# Side-chain changes in a minibinder against YajD

An isoleucine sits midway along a short loop of the putative HNH nuclease YajD from Bacillales, and a 77-residue minibinder is modelled against that loop. Every structure and binding outcome here is computed, and none is measured.

Target sequence: MKFVKEHNMNNTTQKKICSNCGKVIPYTATCECKKKANRLRNAEKDKRKPEEKKFFNSTRWKKLRKRIMDRDGGYCQRCLIKYNIITTSSLEAHHIKPRNKYPELRWNVDNLVTLCKSCNTSIGTKEELDFPFEMPNDDERGYVL

Starting binder: PPKKMKMSYKGKSLLFIPLKGNRAKMIVRDDSNPKGEPDISPLTLDEVQQFADNFKAEGNYSMHRKFMLLVAVIKAA

The predicted pose of the binder on its target:
Amino acid sequence: MKFVKEHNMNNTTQKKICSNCGKVIPYTATCECKKKANRLRNAEKDKRKPEEKKFFNSTRWKKLRKRIMDRDGGYCQRCLIKYNIITTSSLEAHHIKPRNKYPELRWNVDNLVTLCKSCNTSIGTKEELDFPFEMPNDDERGYVL
Amino acid sequence: PPKKMKMSYKGKSLLFIPLKGNRAKMIVRDDSNPKGEPDISPLTLDEVQQFADNFKAEGNYSMHRKFMLLVAVIKAA
Repeated sequence: MKFVKEHNMNNTTQKKICSNCGKVIPYTATCECKKKANRLRNAEKDKRKPEEKKFFNSTRWKKLRKRIMDRDGGYCQRCLIKYNIITTSSLEAHHIKPRNKYPELRWNVDNLVTLCKSCNTSIGTKEELDFPFEMPNDDERGYVL
Repeated sequence: PPKKMKMSYKGKSLLFIPLKGNRAKMIVRDDSNPKGEPDISPLTLDEVQQFADNFKAEGNYSMHRKFMLLVAVIKAA
């Protein structure tokens, strides 16, 4: 099977074409145009309020985010519940009650759920989920795969 | 039981559709050519397990866990 063979041969030094600018680059490399776009996005994040930057860069948040993703099995909860699809890429920890209006809930594990970027954008800053989410316990999460 | 499972790996988008009889269909799209024809391949549970084992052997525990999740998804179909 082509995917397996490529992986089992330790993925060769083949080239790929950047989806953003069309430049030919090594298969394992990141294109300079994507690196530039990443720098521009980081500059936009730096224009955000200083307290927001401090919150999302904090060690406490990074540990909580990891805890929530481990709790949720490493996949988007909305994709599973609404569409019966397991999505494991581009995951974020979403505040159900938005942090700006409910700062007292910003660390509350019951106010957090794992969503992919697309689902996170779709819900936005609404104060409720559009799907029935039940908090998994450690036993269920521990065998999730 | 989940109808589909999505992964990303090395610039490719992988979609797995579980089938009865411990099988799946794997649909691979190159992110650099989203309108191109996908590569569609049948998979057996043994082949998915082999992917998981190979990722573990090379130390890619993230992909190992994702393929073990796929094993469970296929068994549930």

Binder K3, K4 and K6 pair backbone to backbone with target N84, I86 and T88, while binder P2 and M5 rest against the isoleucine, I86. From the binder's second helix, K66 meets target T88, and L69 meets target Y75 and L145. Several aromatic and aliphatic binder residues gather around target F3. This design is the current lead, and each round builds on the lead of the moment.

## Round 1: L to F at position 69

Let's talk about L to F at position 69. It is predicted to hurt binding. Leucine lies against target Y75 and L145, whereas the phenylalanine variant cannot be placed reliably. The larger, rigid ring may fit this spot poorly.

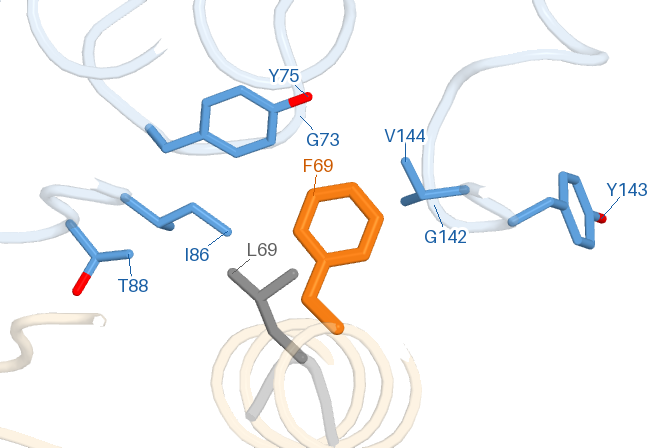
L to F at position 69 near target Y75, I86 and T88, with the old side chain gray, the new one orange and target residues blue. Only one of the repeated predictions is pictured each time, with dashes for its possible hydrogen bonds; only those that persist from model to model count as bonds in the text.

## Round 2: L to A at position 69

Assuming the binder acquires L to A at position 69, the complex is expected to be less stable. No dependable pose emerges. A methyl group probably cannot cover the surface that leucine does, so L69 stays.

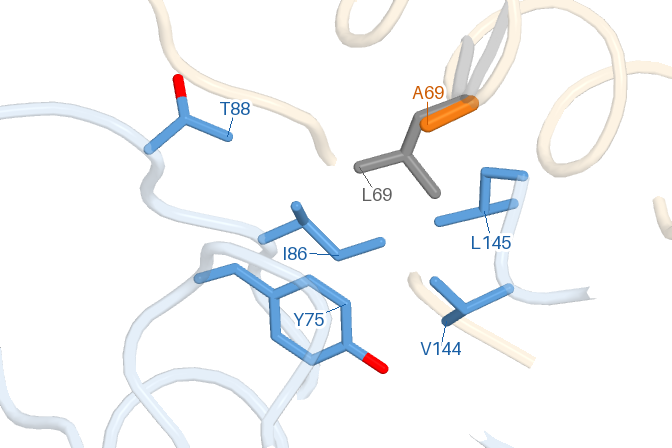
L to A at position 69, overlaid on the earlier pose, near target Y75, I86 and L145.

## Round 3: K to F at position 6, M to N at position 7

With K to F at position 6 and M to N at position 7, predicted binding goes down. In the lead's first strand, K6 leans on target I85 and M7 grazes target T88. The variant's placement is uncertain, neither change can be blamed alone, and both are dropped.

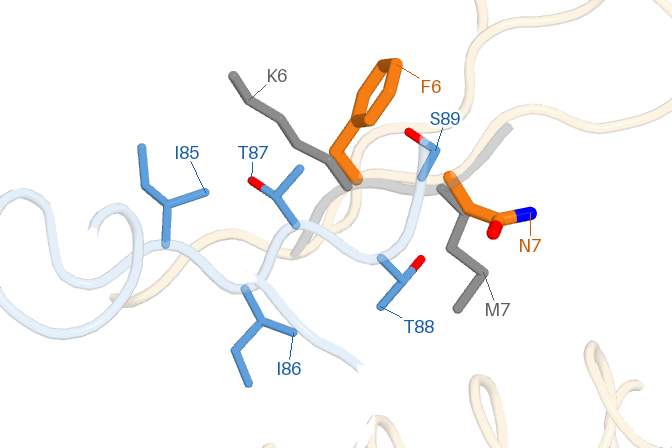
K to F at position 6 and M to N at position 7, overlaid on the earlier pose, beside target I85 through S89.

## Round 4: F to K at position 51, E to D at position 58

Let's talk about F to K at position 51 and E to D at position 58, both in the first helix. They hurt predicted binding and leave the pose unresolved. In the lead, F51 sits against target F3, while E58 has no lasting partner. Putting a charge in an aromatic contact is a plausible cause, though it is not tested alone.

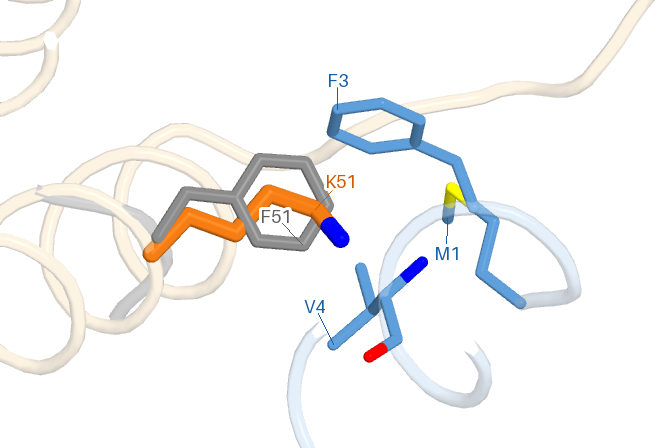
F to K at position 51, overlaid on the earlier pose, near target M1, F3 and V4.

## Round 5: S to Y at position 41

Assuming the binder acquires S to Y at position 41, the modelled complex is more stable. Serine on the fourth strand makes no consistent contact, but tyrosine reaches target M1 as the binder repositions. Its ring may offer the methionine a nonpolar surface. This becomes the current lead.

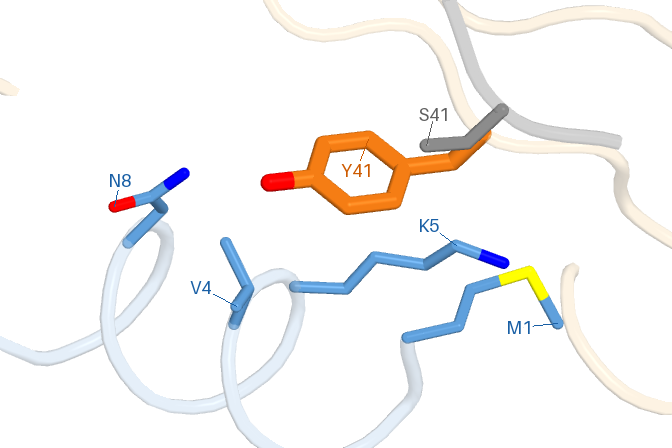
S to Y at position 41 near target M1, V4, K5 and N8.

## Round 6: K to A at position 4, Y to D at position 41

With K to A at position 4 and Y to D at position 41, computed binding goes up. In the binder's opening loop, A4 preserves both the packing against target I85 and the backbone bond to I86, so neither needs the long lysine. D41 gives up target M1 and only brushes target K2, and the pose moves. Less positive charge may suit this lysine-rich target, but the contacts single out neither change. Both carry forward.

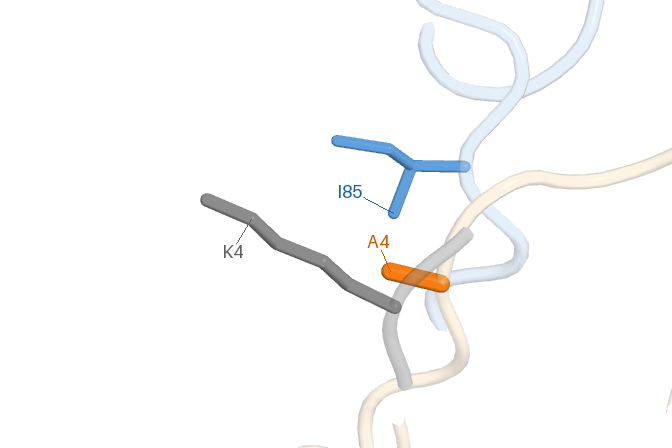
K to A at position 4 beside target I85.

## Round 7: K to H at position 6, K to Q at position 10

Let's talk about K to H at position 6 and K to Q at position 10. The pair is predicted to hurt binding. In an altered pose, H6 keeps the backbone bonds, and both it and binder S8 hydrogen-bond to target S89, but lysine's packing against target I85 and T87 disappears. Loop position 10 has no regular contact either way. The lost packing may outweigh the new bonds.

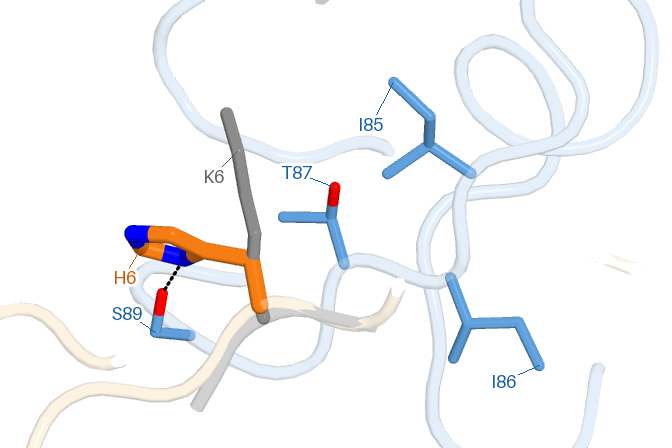
K to H at position 6 beside target I85, I86, T87 and S89.

## Round 8: P to K at position 2, A to K at position 4, N to D at position 33, Q to K at position 49

Assuming the binder acquires these four changes, the complex is predicted to be far less stable. In the lead, P2 and A4 lie against target I86 and I85 respectively, N33 skims target Y27, and Q49 has no steady partner. The variant yields no trustworthy pose. Lost proline packing or added positive charge could be responsible.

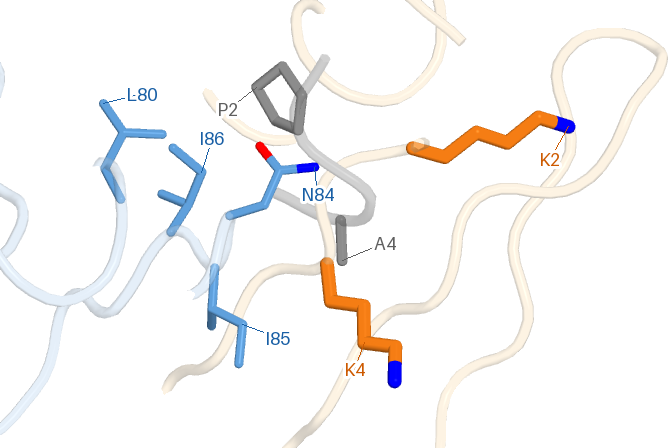
A to K at position 4 and P to K at position 2 near target L80, N84, I85 and I86.

## Round 9: S to K at position 32

With S to K at position 32, predicted binding goes down sharply. This loop serine lightly touches target Y27, while lysine finds no stable partner. The binder shifts, bringing its F55 and F67 against target F3. Added positive charge may matter, but the contacts do not explain so large a loss.

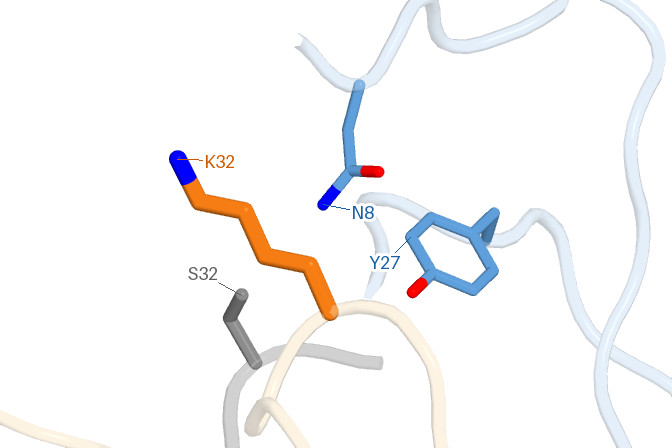
S to K at position 32 near target N8 and Y27, with the old binder overlaid on the new pose.

## Round 10: K to E at position 6, P to E at position 42, N to D at position 54, K to A at position 75

Let's talk about these four changes together. They help predicted binding. As the pose adjusts, E6 loses lysine's contact with target I85 but keeps the backbone pairing and the packing against T87. It adds hydrogen bonds to the backbone of target T88 and S89 and to the S89 side chain, a natural role for a carboxylate facing amide and hydroxyl donors.

The other three positions make no persistent contact before or after. E6 is thus a likely contributor, although it is not isolated and all four changes make the binder more negative. The whole set enters the current lead.

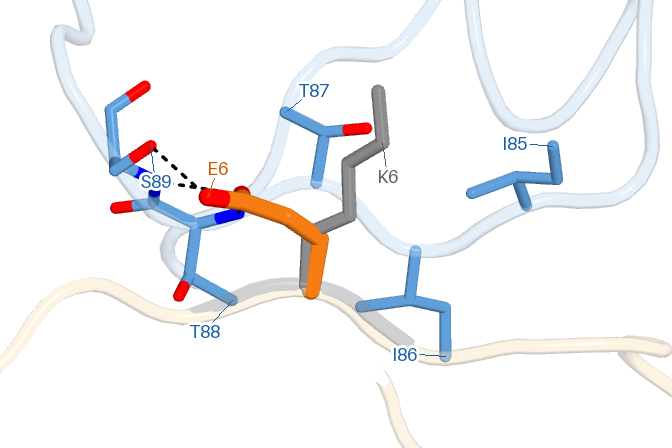
K to E at position 6 beside target I85 through S89.

## Round 11: A to E at position 4, E to L at position 6

Assuming the binder acquires A to E at position 4 and E to L at position 6, the computed complex is much less stable, with no well-defined pose. Leucine's side chain cannot accept the hydrogen bonds from target T88 and S89, and E4 would put a charge beside nonpolar target I85. Either could contribute.

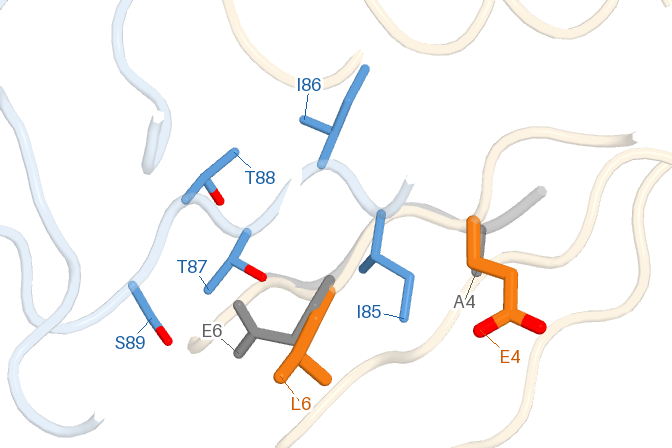
E to L at position 6 and A to E at position 4, overlaid on the earlier pose, beside target I85 through S89.

## Round 12: K to G at position 3

With K to G at position 3, predicted binding stays about the same. Glycine loses the packing against target N84 and I85 but holds the backbone bond to N84, and binder P2 picks up target L80. The main chain seems to matter most at this loop position. The current lead keeps K3.

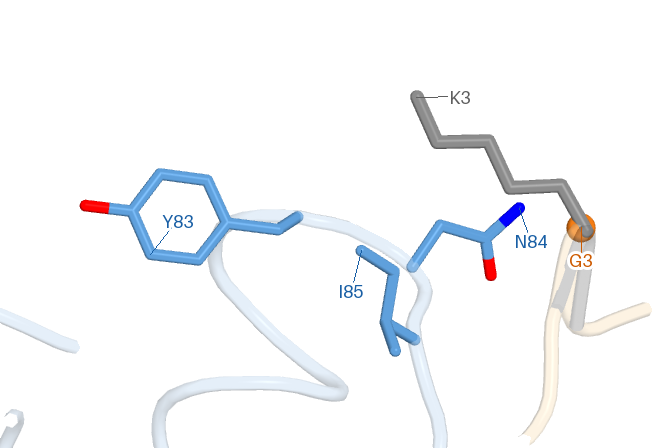
K to G at position 3 near target Y83, N84 and I85.

## Round 13: E to T at position 6

Let's talk about E to T at position 6. It badly hurts predicted binding, and the binder's placement becomes unreliable. Threonine generally suits strands, but it is short and neutral and probably cannot reproduce glutamate's bonds to target T88 and S89.

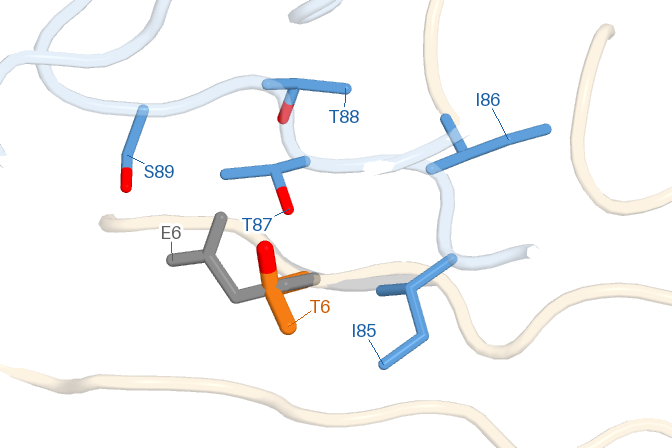
E to T at position 6, overlaid on the earlier pose, beside target I85 through S89.

## Round 14: P to A at position 1, E to S at position 6, L to V at position 69, V to F at position 73

Assuming the binder acquires this set, the complex is expected to be far less stable. A1 retains the backbone bond to target N84. S6 keeps its backbone pairing but loses the packing against target T87 and the side-chain bonds to T88 and S89. In the shifted pose, V69 trades target Y75 and I86 for L145, and F73 loses valine's faint touch on target I86. The losses at positions 6 and 69 are plausible causes but cannot be separated.

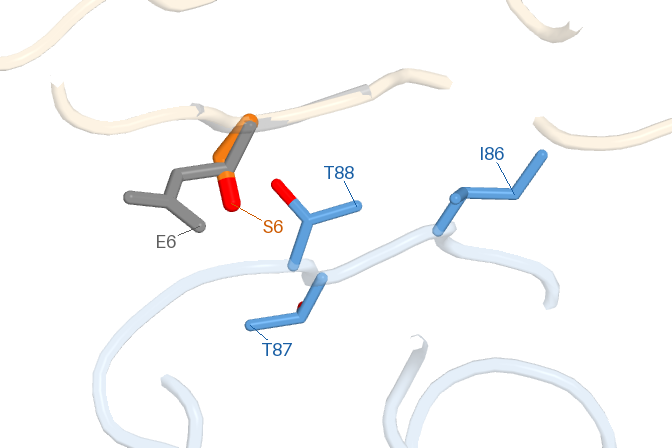
E to S at position 6 near target I86, T87 and T88, with the old binder overlaid on the new pose.

## Round 15: E to D at position 6

With E to D at position 6, computed binding goes down. Aspartate makes the same contacts with target I86 through S89, so these alone do not explain the drop. The pose moves, perhaps because the shorter side chain needs a less favorable arrangement to reach its partners.

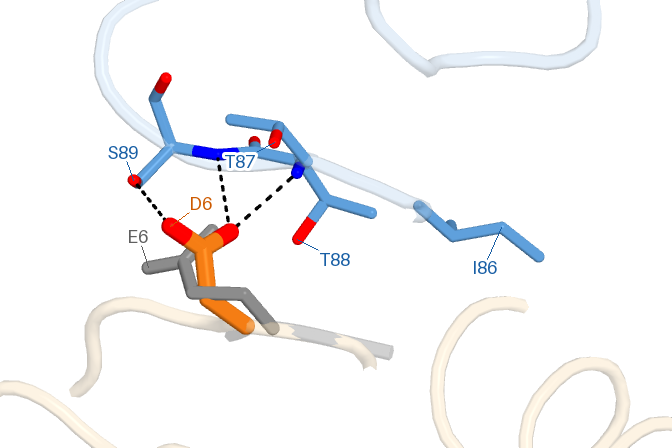
E to D at position 6 beside target I86, T87, T88 and S89.

## Round 16: S to T at position 8, K to G at position 66

Let's talk about S to T at position 8 and K to G at position 66. They are predicted to hurt binding. Position 8 grazes target S89 either way. G66 loses the contact with target T88, and binder L69 slips off target I86, although binder R65 gains a salt bridge to target D70. Glycine may both remove packing and loosen the helix.

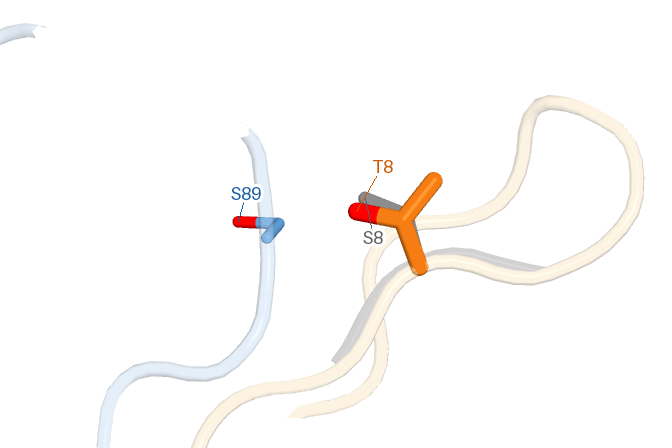
S to T at position 8 near target S89, with the old binder overlaid on the new pose.

## The resulting design and what YajD wants

The best design comes from round 10 and is predicted to bind far better than the start. It carries A4, E6, D41, E42, D54 and A75.

Final binder: PPKAMEMSYKGKSLLFIPLKGNRAKMIVRDDSNPKGEPDIDELTLDEVQQFADDFKAEGNYSMHRKFMLLVAVIAAA

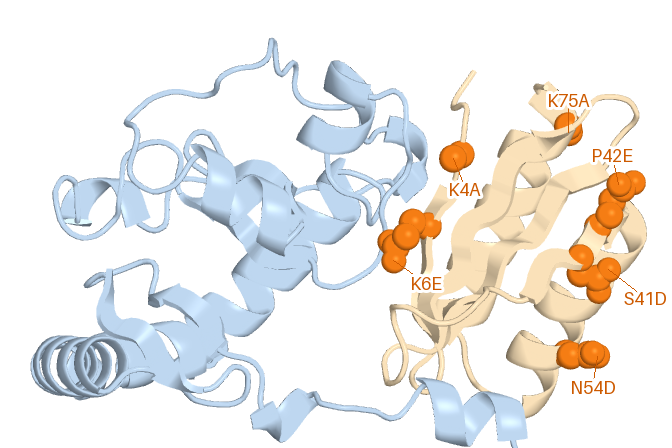
The whole final complex, with the target pale blue, the binder pale orange and side chains that differ from the start as orange spheres.

The predictions favor a binder whose first six residues run along the target loop, pairing with the backbone of N84, I86 and T88. Nonpolar binder P2 and M5 cover target I86, alanine suffices at position 4, and position 3 tolerates losing its side chain. At position 6 they favor glutamate, whose carboxylate reaches target T88 and S89. Aspartate does worse there, and threonine much worse.

On the second helix, the models prefer leucine at position 69, against target Y75 and I86, over alanine or phenylalanine. Keeping K66 against target T88 also looks useful, though it is never changed alone. Away from the main contacts, the predictions disfavor lysine at position 32 and lean toward a less positively charged binder, a trend that rests mostly on combined changes.